# Side-chain changes in a minibinder against a Spongiibacteraceae thioesterase

The target was a thioesterase from Spongiibacteraceae.

Target sequence: MSEVNIEPLFDVLIKPRWADQDSMGHINHVQYFRYLEEARVEWLEQAGFGMGGGAHEFGLIMAAVGLNFRREWHHPGLLRGKAWVMRIGNSSFSLKQSLYSEDGNELVADGESTLVCVNREHRPIPLPESARDHLQAHLLAP

Starting binder sequence: SLNKKLVAVAVPEEMGDEVLKIFGFSKKARKKLKKMFKKARKAIKAAGLEEEIEDRFLLAEVDEDGNLKKEPELIKIN

In silico complex, binder last:
């Protein structure tokens, strides 16, 4: 049976800092949210969405991020972050995000992020057409 | 054990229930989270720290049924 390769939205190496560990030598779980946020913001800016500030008439807010922790991890072990667009709603979209070992063979943490498009009053508005088109081009295909 | 699930929520009240359902929170958990979020937002506003609210999340550990395993914690991710 041949395996279908699904190209992720991004595939980046993340280097934990020594200071990210607790006194027991394990990376603190809150730090995993930061790792994924940094990768996500970089991708969103490269794709032209911006995370605020600039000349945009709309913004994106991070509504929620959920993570399942599968393995403990330690500095200096690199993590490999991958993401896919899972779902596109009227005013929102979700990314599937995963952290793997450097070689990609061991799942460390996996989760979902939901972002909402808002106006300057922070009220939900429909995704602009250009944003919707870009997200659709990267939508995970079952 | 290792399949611990944490959810960080920074959702305005108007759209919070829909997002919380997506992440599988039980009705009881959603009610508690919305109360805590409302209280946190009010406190931040009273302190004049509105610009910092976007970096604030309620961190919740959830079980398979979407119930809170312990008291949610207000955290800053940044």
């Amino acid at each position: 049976m041949s395996e279908v390769n699904i190209e992720p939205l991004f595939d980046v190496l993340i280097k934990p800092r020594w200071a990210d560990q607790d006194s027991m030598g394990h990376i603190n779980h809150v730090q995993y949210f930061r790792y994924l946020e940094e990768a996500r913001v970089e991708w969103l800016e490269q794709a032209g969405f911006g995370m605020g500030g600039g000349a945009h008439e709309f913004g994106l807010i991070m509504a929620a991020v959920g993570l399942n922790f599968r393995r403990e991890w330690h500095h200096p072990g690199l993590l490999r972050g991958k993401a896919w667009v899972m779902r596109i709603g009227n005013s929102s979209f979700s990314l599937k995000q995963s952290l793997y070992s450097e070689d990609g063979n061991e799942l460390v943490a996996d989760g979902e992020s939901t972002l909402v498009c808002v106006n300057r009053e922070h009220r939900p508005i429909p995704l602009p057409e250009s944003a919707r088109d870009h997200l659709q081009a990267h939508l995970l295909a079952p | 054990s290792l399949n611990k699930k944490l959810v960080a929520v920074a959702v305005p009240e108007e759209m919070g229930d829909e997002v919380l359902k997506i992440f599988g929170f039980s009705k009881k958990a959603r009610k508690k989270l919305k109360k805590m979020f409302k209280k946190a937002r009010k406190a931040i506003k009273a302190a004049g720290l509105e610009e910092e609210i976007e970096d604030r999340f309620l961190l919740a550990e959830v079980d398979e049924d979407g119930n809170l395993k312990k008291e949610p914690e207000l955290i800053k991710i940044n």

All structures and outcomes here were predicted rather than measured, and real binding may differ.

## Asn3→Arg/Lys5→Thr/Leu6→Met/Phe23→Asp

In the binder's first strand, Asn3 hydrogen-bonded to target Arg70, Lys5 grazed Leu67 and Asn68, and Leu6 lay against Phe33 and Phe69 while pairing with the Leu67 backbone. Phe23, in the binder's first helix, covered target Ala64, Val65, Gly66, Glu112 and Thr114.

Replacing all four made the modelled interface deteriorate sharply, and the starting sequence remained the working design. The mutant could not be placed reliably. Burying aspartate near target Glu112 was a plausible cause, though it was not tested alone.

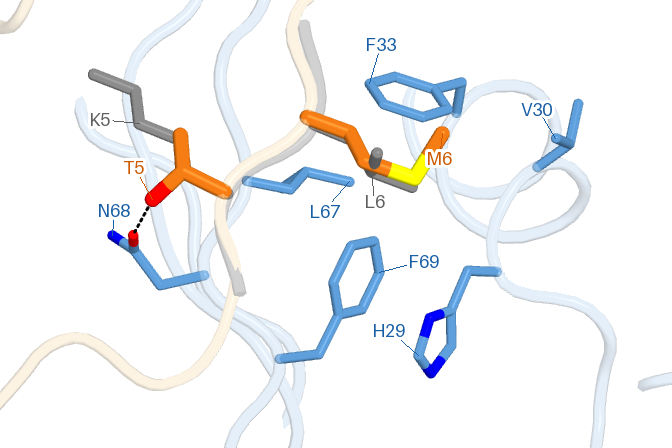
Binder Leu6→Met/Lys5→Thr near target Phe33, Leu67, Asn68 and Phe69, with old side chains gray, new ones orange and target residues blue. Dashes in these pictures mark polar contacts in a single prediction; some don't hold up in repeat predictions, and the text doesn't count them.

## Leu2→Lys/Lys4→Ser/Lys5→Leu/Phe23→Trp

Besides revisiting binder Lys5 and Phe23, this mutant replaced Leu2, which rested on target Arg70, and Lys4, which paired with the target backbone at Phe69.

The modelled interface deteriorated, and the changes were dropped. Binder Trp23 covered much the same patch and hydrogen-bonded to target Thr114, but Lys2 found no stable partner and Ser4 lost the backbone pairing. Elsewhere, binder Ile75 left target Val30, and binder Asp55 approached the like-charged target Glu37. A frayed strand end may have outweighed the new bond.

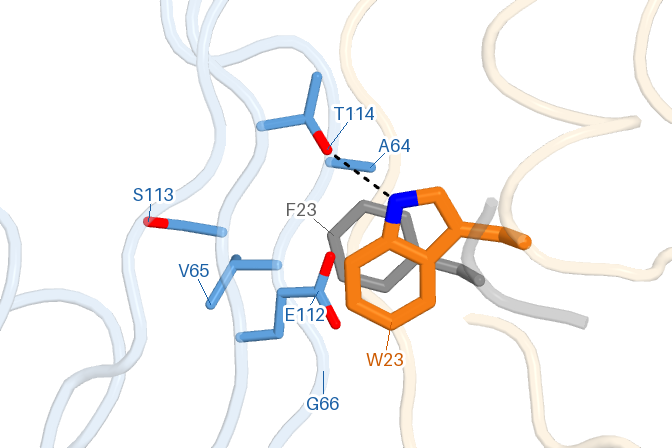
Binder Phe23→Trp beside target Ala64 to Gly66 and Glu112 to Thr114.

## Lys4→Met/Val7→Tyr/Val9→Lys/Ala10→Val

Binder Lys4 and Ala10 made backbone hydrogen bonds to target Phe69 and Ala63, respectively. Between them, Val7 sat on target Gly66 and Val9 brushed Ala63 and Ala64.

A large deterioration of the modelled interface followed, and the mutant was discarded. Its position was too uncertain for contacts to explain the loss.

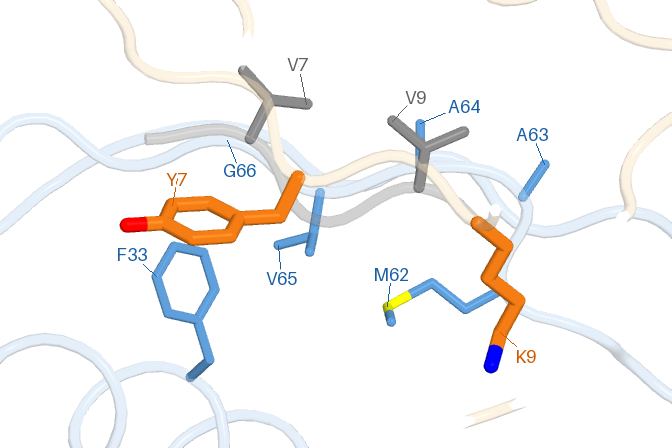
Binder Val7→Tyr/Val9→Lys with target Phe33 and Met62 to Gly66.

## Leu2→Pro/Leu6→Ile

Two binder leucines were replaced: Leu2, against target Arg70, and Leu6, against target Phe33 and Phe69.

The modelled interface was essentially unchanged, so the working design stood. Binder Ile6 kept both aromatic contacts and the backbone bond and also reached target His29, while Pro2 only skimmed target Phe69 and Arg70. The aromatic patch apparently accepted a differently branched aliphatic side chain.

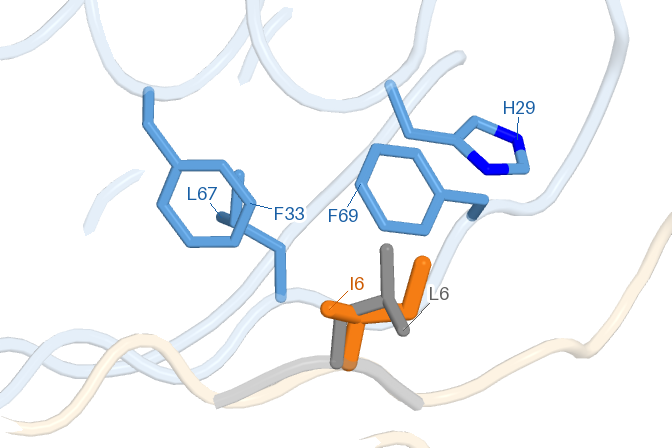
Binder Leu6→Ile among target His29, Phe33, Leu67 and Phe69.

## Leu6→Gly/Pro12→Met/Met15→Thr/Phe57→Val

Binder Leu6 lay on the aromatic patch, Met15 in the first helix touched target Val116, and Phe57 in the second strand touched target Met62. Binder Pro12 had no consistent partner.

The modelled interface deteriorated severely, leaving no dependable binding mode, and nothing was retained. Shrinking three hydrophobic side chains together probably removed too much packing, and glycine may also have destabilized the strand.

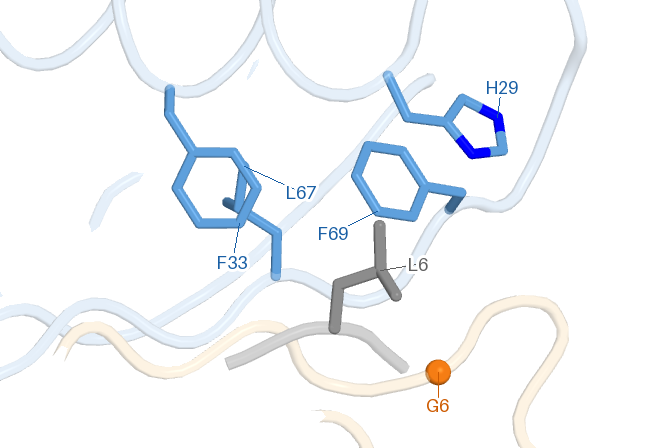
Binder Leu6→Gly, overlaid on the earlier pose, with target His29, Phe33, Leu67 and Phe69.

## Ala10→Gly/Glu54→Pro

Both changes fell in binder loops, where Ala10 bonded to the backbone of target Ala63 and Glu54 lay against target His122 and hydrogen-bonded to it.

The modelled interface held about level, and neither change was adopted. Gly10 preserved the backbone bond, which needs no side chain. Pro54 still touched His122 without the hydrogen bond, a loss perhaps offset by a new salt bridge from binder Glu14 to target Arg123.

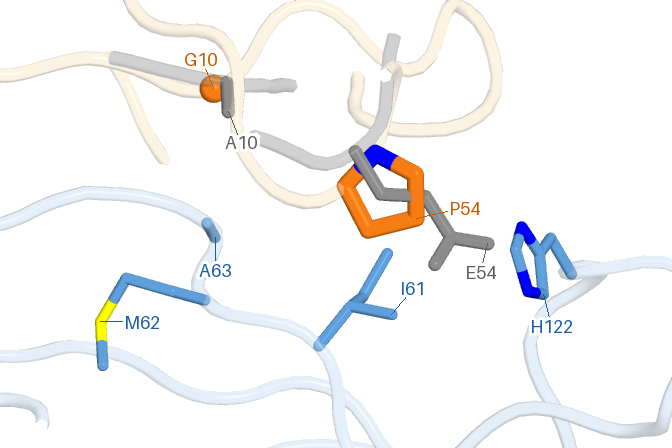
Binder Ala10→Gly/Glu54→Pro with target Ile61, Met62, Ala63 and His122.

## Leu6→Val/Ala10→Arg

This mutant shortened binder Leu6, on the target's aromatic patch, and lengthened binder Ala10, paired with target Ala63.

Little changed in the quality of the modelled interface, and the working design was kept. Val6 maintained leucine's contacts, again suggesting tolerance of aliphatic shape. Arg10 added packing against target Ala63 and a hydrogen bond to the Met62 backbone. Binder Lys5 settled on target Asn68, while binder Leu2 left target Arg70.

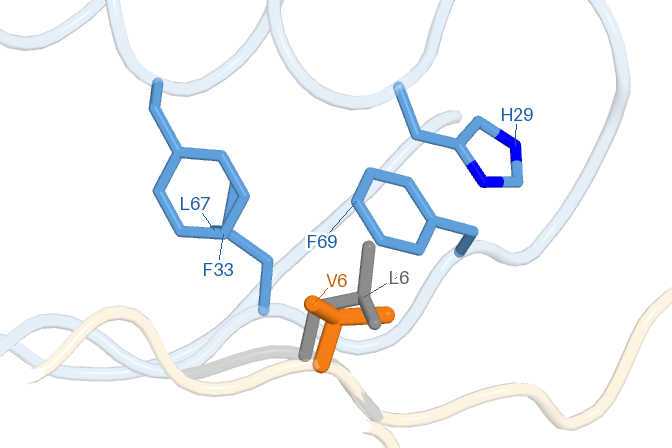
Binder Leu6→Val facing target His29, Phe33, Leu67 and Phe69.

## Leu6→Glu/Phe23→Met

Glutamate replaced binder Leu6 beside target Phe33 and Phe69. Methionine replaced binder Phe23 over target Ala64 to Gly66, Glu112 and Thr114.

The modelled interface improved, and this mutant became the working design. Glu6 gave up Phe33 but hydrogen-bonded to target His29, keeping the Phe69 contact and the Leu67 pairing. Met23 covered a smaller patch of Ala64, Val65 and Glu112, and binder Leu2 moved off target Arg70. A flexible side chain may have suited that strand surface better than a rigid ring, but the new hydrogen bond could equally have contributed.

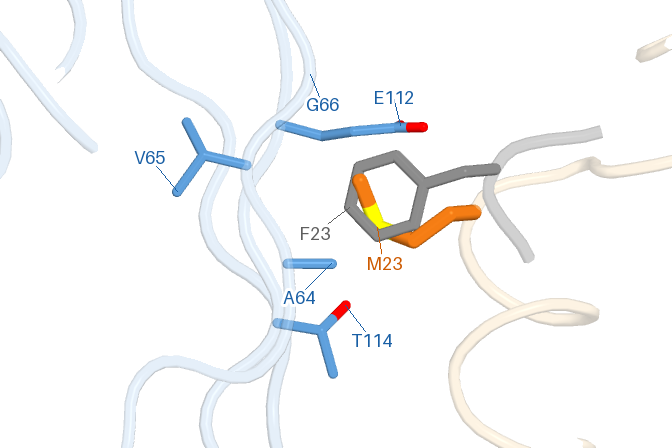
Binder Phe23→Met over target Ala64, Val65, Gly66, Glu112 and Thr114.

## Leu2→Tyr/Val9→Tyr/Ile22→Tyr/Met23→Lys

In the new working design, binder Leu2 touched target Arg71 and Glu72, Val9 touched target Ala64, and Ile22 touched target Arg87. All became tyrosine, while Met23, on the Ala64 patch, became lysine.

The modelled interface deteriorated greatly, and the set was rejected. No trustworthy arrangement emerged. Crowding by the rings, or a charge against nonpolar target Ala64 and Val65, might have been responsible.

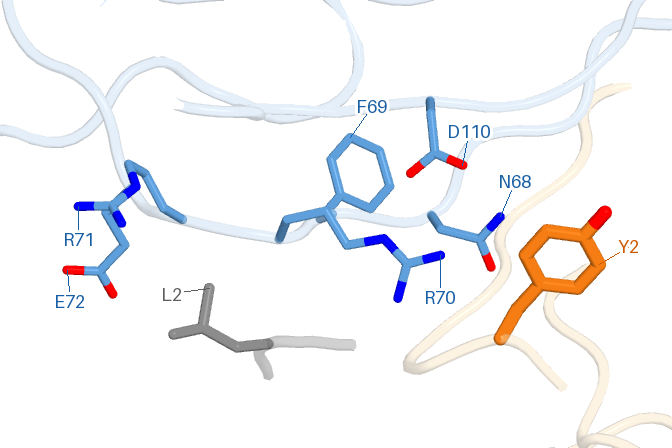
Binder Leu2→Tyr, overlaid on the earlier pose, with target Asn68 to Glu72 and Asp110.

## Lys4→Leu/Met23→Phe

Binder Lys4, which engaged target Phe69 through its backbone, became leucine. Binder Met23, on target Ala64, Val65 and Glu112, reverted to phenylalanine.

This pair made the modelled interface deteriorate and was not kept. Leu4 gained packing against target His29 and Phe69, and Phe23 spread onto target Gly66, Ser113 and Thr114, but binder Asn3 lost a backbone bond to Phe69. The result was consistent with a preference for methionine at position 23, despite the ring's broader footprint.

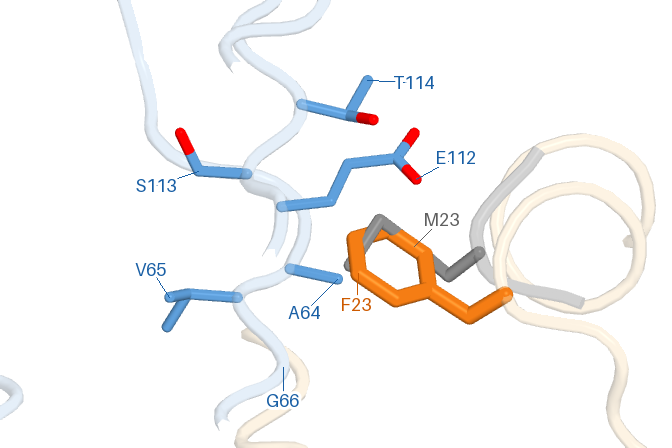
Binder Met23→Phe against target Ala64 to Gly66 and Glu112 to Thr114.

## Lys4→Leu/Ile77→Arg

Leucine again replaced binder Lys4, the backbone partner of target Phe69. Near the binder's C-terminus, arginine replaced Ile77, which leaned on target Phe33 and Arg34.

The modelled interface improved, and both changes were carried forward. Arg77 formed a salt bridge with target Glu37, and the binder shifted, its first strand sliding by two residues. Leu4 now lay against target Phe33 and Phe69 and took over the Leu67 pairing from binder Glu6. Binder Leu2 left target Arg71 to touch His29 and Phe69, replacing binder Asn3 as the backbone partner of Phe69. Returning leucine to the aromatic patch and pairing opposite charges probably both helped, although their effects were not separated.

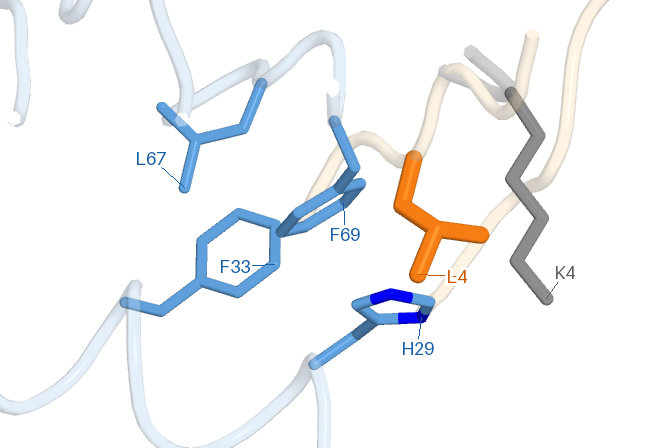
Binder Lys4→Leu with target His29, Phe33, Leu67 and Phe69, the old binder overlaid on the new pose.

## Ala10→Ser/Glu14→Leu/Glu18→Lys/Asn78→Thr

After the shift, the backbone of binder Ala10 hydrogen-bonded to target His122, and binder Glu14 formed a salt bridge with target Arg123 while touching Pro124. Binder Glu18 and Asn78 only grazed target Ser92 and Arg34, respectively.

The modelled interface deteriorated steeply, with no reliable placement, and the changes were abandoned. Losing the salt bridge and making the helix more positive near a target arginine was one possible explanation.

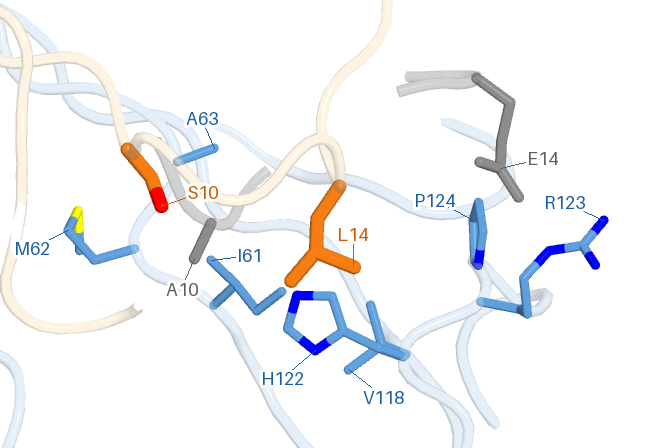
Binder Glu14→Leu/Ala10→Ser, overlaid on the earlier pose, near target Ile61 to Ala63 and His122 to Pro124.

## Leu2→Met/Ala8→Gly/Val19→Gly/Met23→Phe

Binder Leu2 held the strand end at target His29 and Phe69. Binder Ala8 and Val19 both pressed on target Ala63, Ala8 also pairing with its backbone, and binder Met23 covered target Ala64 and Val65.

The mutant was set aside after the modelled interface deteriorated drastically. Its binding mode was unresolved. The glycines probably stripped packing from Ala63 and loosened both strand and helix, and phenylalanine may have added to the cost.

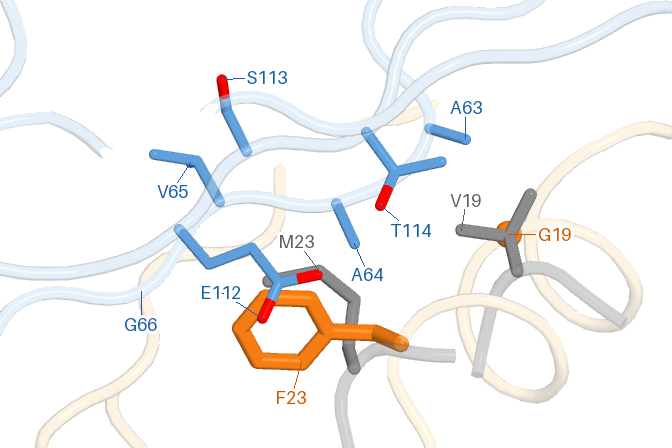
Binder Met23→Phe/Val19→Gly with target Ala63 to Gly66 and Glu112 to Thr114.

## Asn3→Val/Glu6→Val/Met15→Leu/Val19→Met

On the binder's strand, Asn3 hydrogen-bonded to target Asn68, and Glu6 touched target Phe33 and paired with Val65. On its helix, Met15 contacted target Val116 and Pro124, and Val19 contacted target Ala63.

The modelled interface deteriorated sharply, so the working design stayed. Most contacts nevertheless survived. Val3 lost the hydrogen bond, Met19 extended to target Ala64 and Thr114, and binder Pro12 left target Ile61. The longer residue 19 may have displaced the helix, but the contacts did not explain so large a loss.

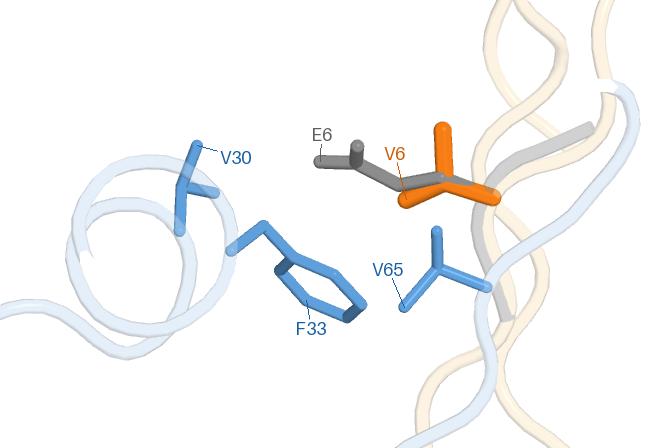
Binder Glu6→Val beside target Val30, Phe33 and Val65.

## Leu4→His/Glu6→Trp

Aromatic residues replaced binder Leu4 and Glu6, which both touched target Phe33 and paired with target Leu67 and Val65, respectively. Leu4 also contacted target Phe69.

Severe deterioration of the modelled interface ruled this mutant out, and its position was uncertain. Two rings on the same face of the strand may have been too bulky to permit backbone pairing, and histidine is also more polar than leucine.

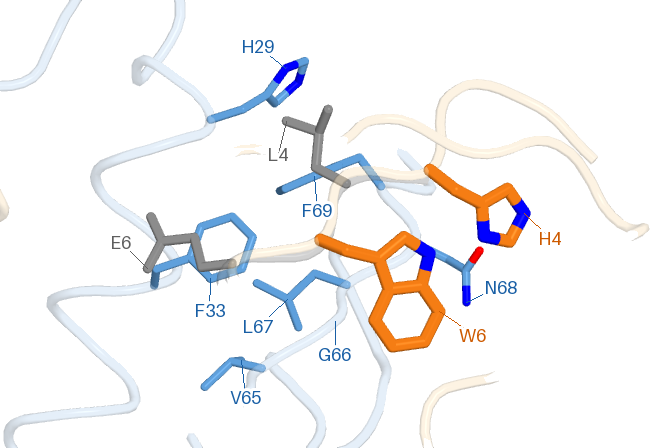
Binder Glu6→Trp/Leu4→His, overlaid on the earlier pose, with target His29, Phe33 and Val65 to Phe69.

## Val9→Pro/Val11→Ile/Gly16→Gln/Met36→Lys

Of these binder residues, only loop residue Val11 had a steady partner, target Ala63. Val9 lay in the same loop, Gly16 in the first helix and Met36 in the second.

The modelled interface improved, and all four changes entered the working design. Ile11 stayed on Ala63, and the others still made no lasting contact. Binder Glu6 gained a salt bridge with target Arg34, and binder Val19 reached target Thr114. The benefit may have been indirect, with proline stiffening the loop and glutamine stabilizing the helix, but no single change could be credited.

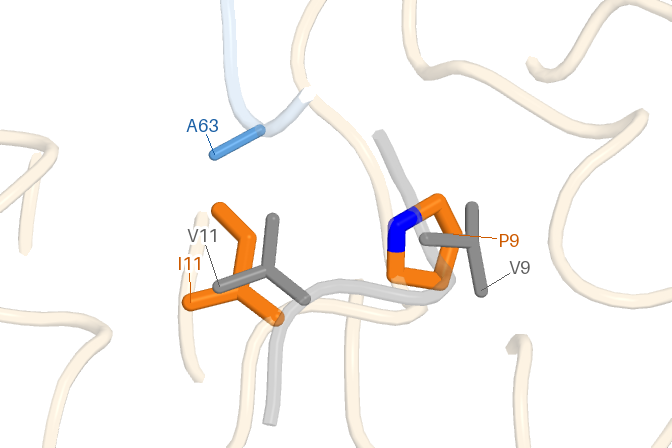
Binder Val11→Ile/Val9→Pro with target Ala63.

## Ala8→Ser/Glu14→Tyr

Binder Ala8 was paired with target Ala63 and nestled against it, while binder Glu14 rested on target Pro124.

With serine and tyrosine in their places, the modelled interface deteriorated, and neither was kept. Both preserved the local contacts, but the salt bridge from binder Glu6 to target Arg34 disappeared. That loss, or a hydroxyl group in a snug nonpolar site, may have accounted for the decline.

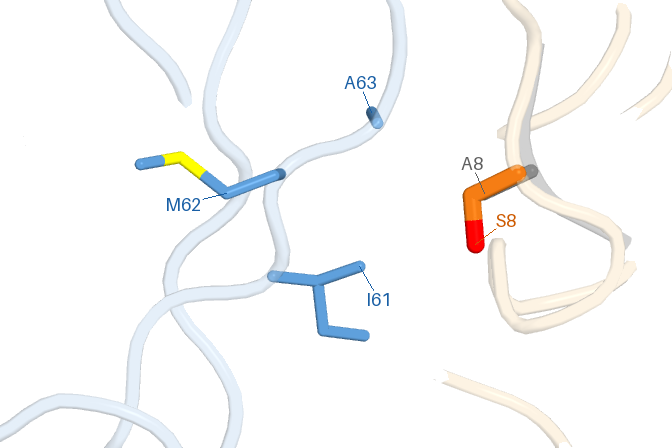
Binder Ala8→Ser next to target Ile61, Met62 and Ala63.

## Lys5→Val/Val7→Ile

In the binder's first strand, Lys5 lay over target Gly66, and Val7 lightly touched target Ala63 and Ala64.

The modelled interface deteriorated, leaving the working design in place. Val5 stayed on Gly66 and Ile7 engaged Ala64 more fully. However, binder Leu2 lost its contact with target His29 and its backbone bond to Phe69, and binder Glu6 lost its salt bridge. The altered branching and bulk may have nudged the strand out of alignment.

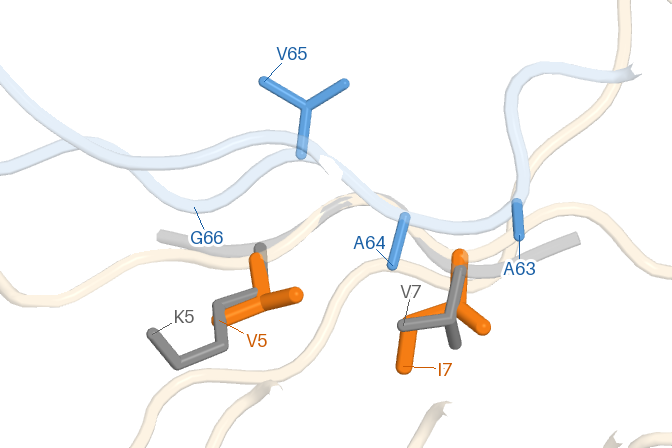
Binder Lys5→Val/Val7→Ile along target Ala63 to Gly66.

## Leu6→Glu/Phe23→Met/Lys4→Leu/Ile77→Arg/Val9→Pro/Val11→Ile/Gly16→Gln/Met36→Lys combined

The best design carried these eight changes. Its modelled interface was greatly improved over the start and was predicted with confidence.

Best binder sequence: SLNLKEVAPAIPEEMQDEVLKIMGFSKKARKKLKKKFKKARKAIKAAGLEEEIEDRFLLAEVDEDGNLKKEPELIKRN

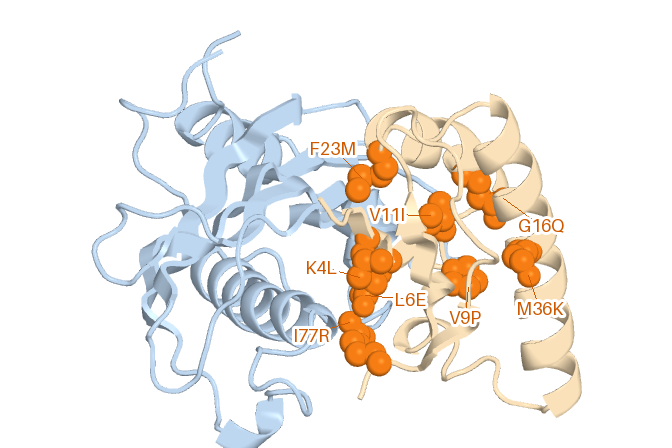
The whole complex, with the target pale blue, the binder pale orange and side chains that differ from the start as orange spheres.

The predictions favored a binder strand whose positions 2, 4, 6 and 8 paired with the target backbone at Phe69, Leu67, Val65 and Ala63. Leucines at 2 and 4 suited the target's aromatic His29, Phe33 and Phe69, and a small nonpolar residue suited position 8. Polar partners flanked this core: binder Asn3 for target Asn68, Glu6 for target Arg34, and Arg77 for target Glu37.

They also favored nonaromatic, hydrophobic side chains on the binder's following loop and helix. Ile11 and Val19 met target Ala63, Pro12 and Met15 covered target Ile61, Val116, Val118 and Pro124 between them, Ile22 met target Arg87, and flexible Met23 lay over target Ala64, Val65 and Glu112.

The predictions disfavored mutants with charged or aromatic replacements at binder position 23, added rings along the paired strand, or glycine in place of a packing side chain. Because every mutant combined changes, these preferences remained inferences. Added local packing did not improve the modelled interface when the strand's pairing was weakened in exchange.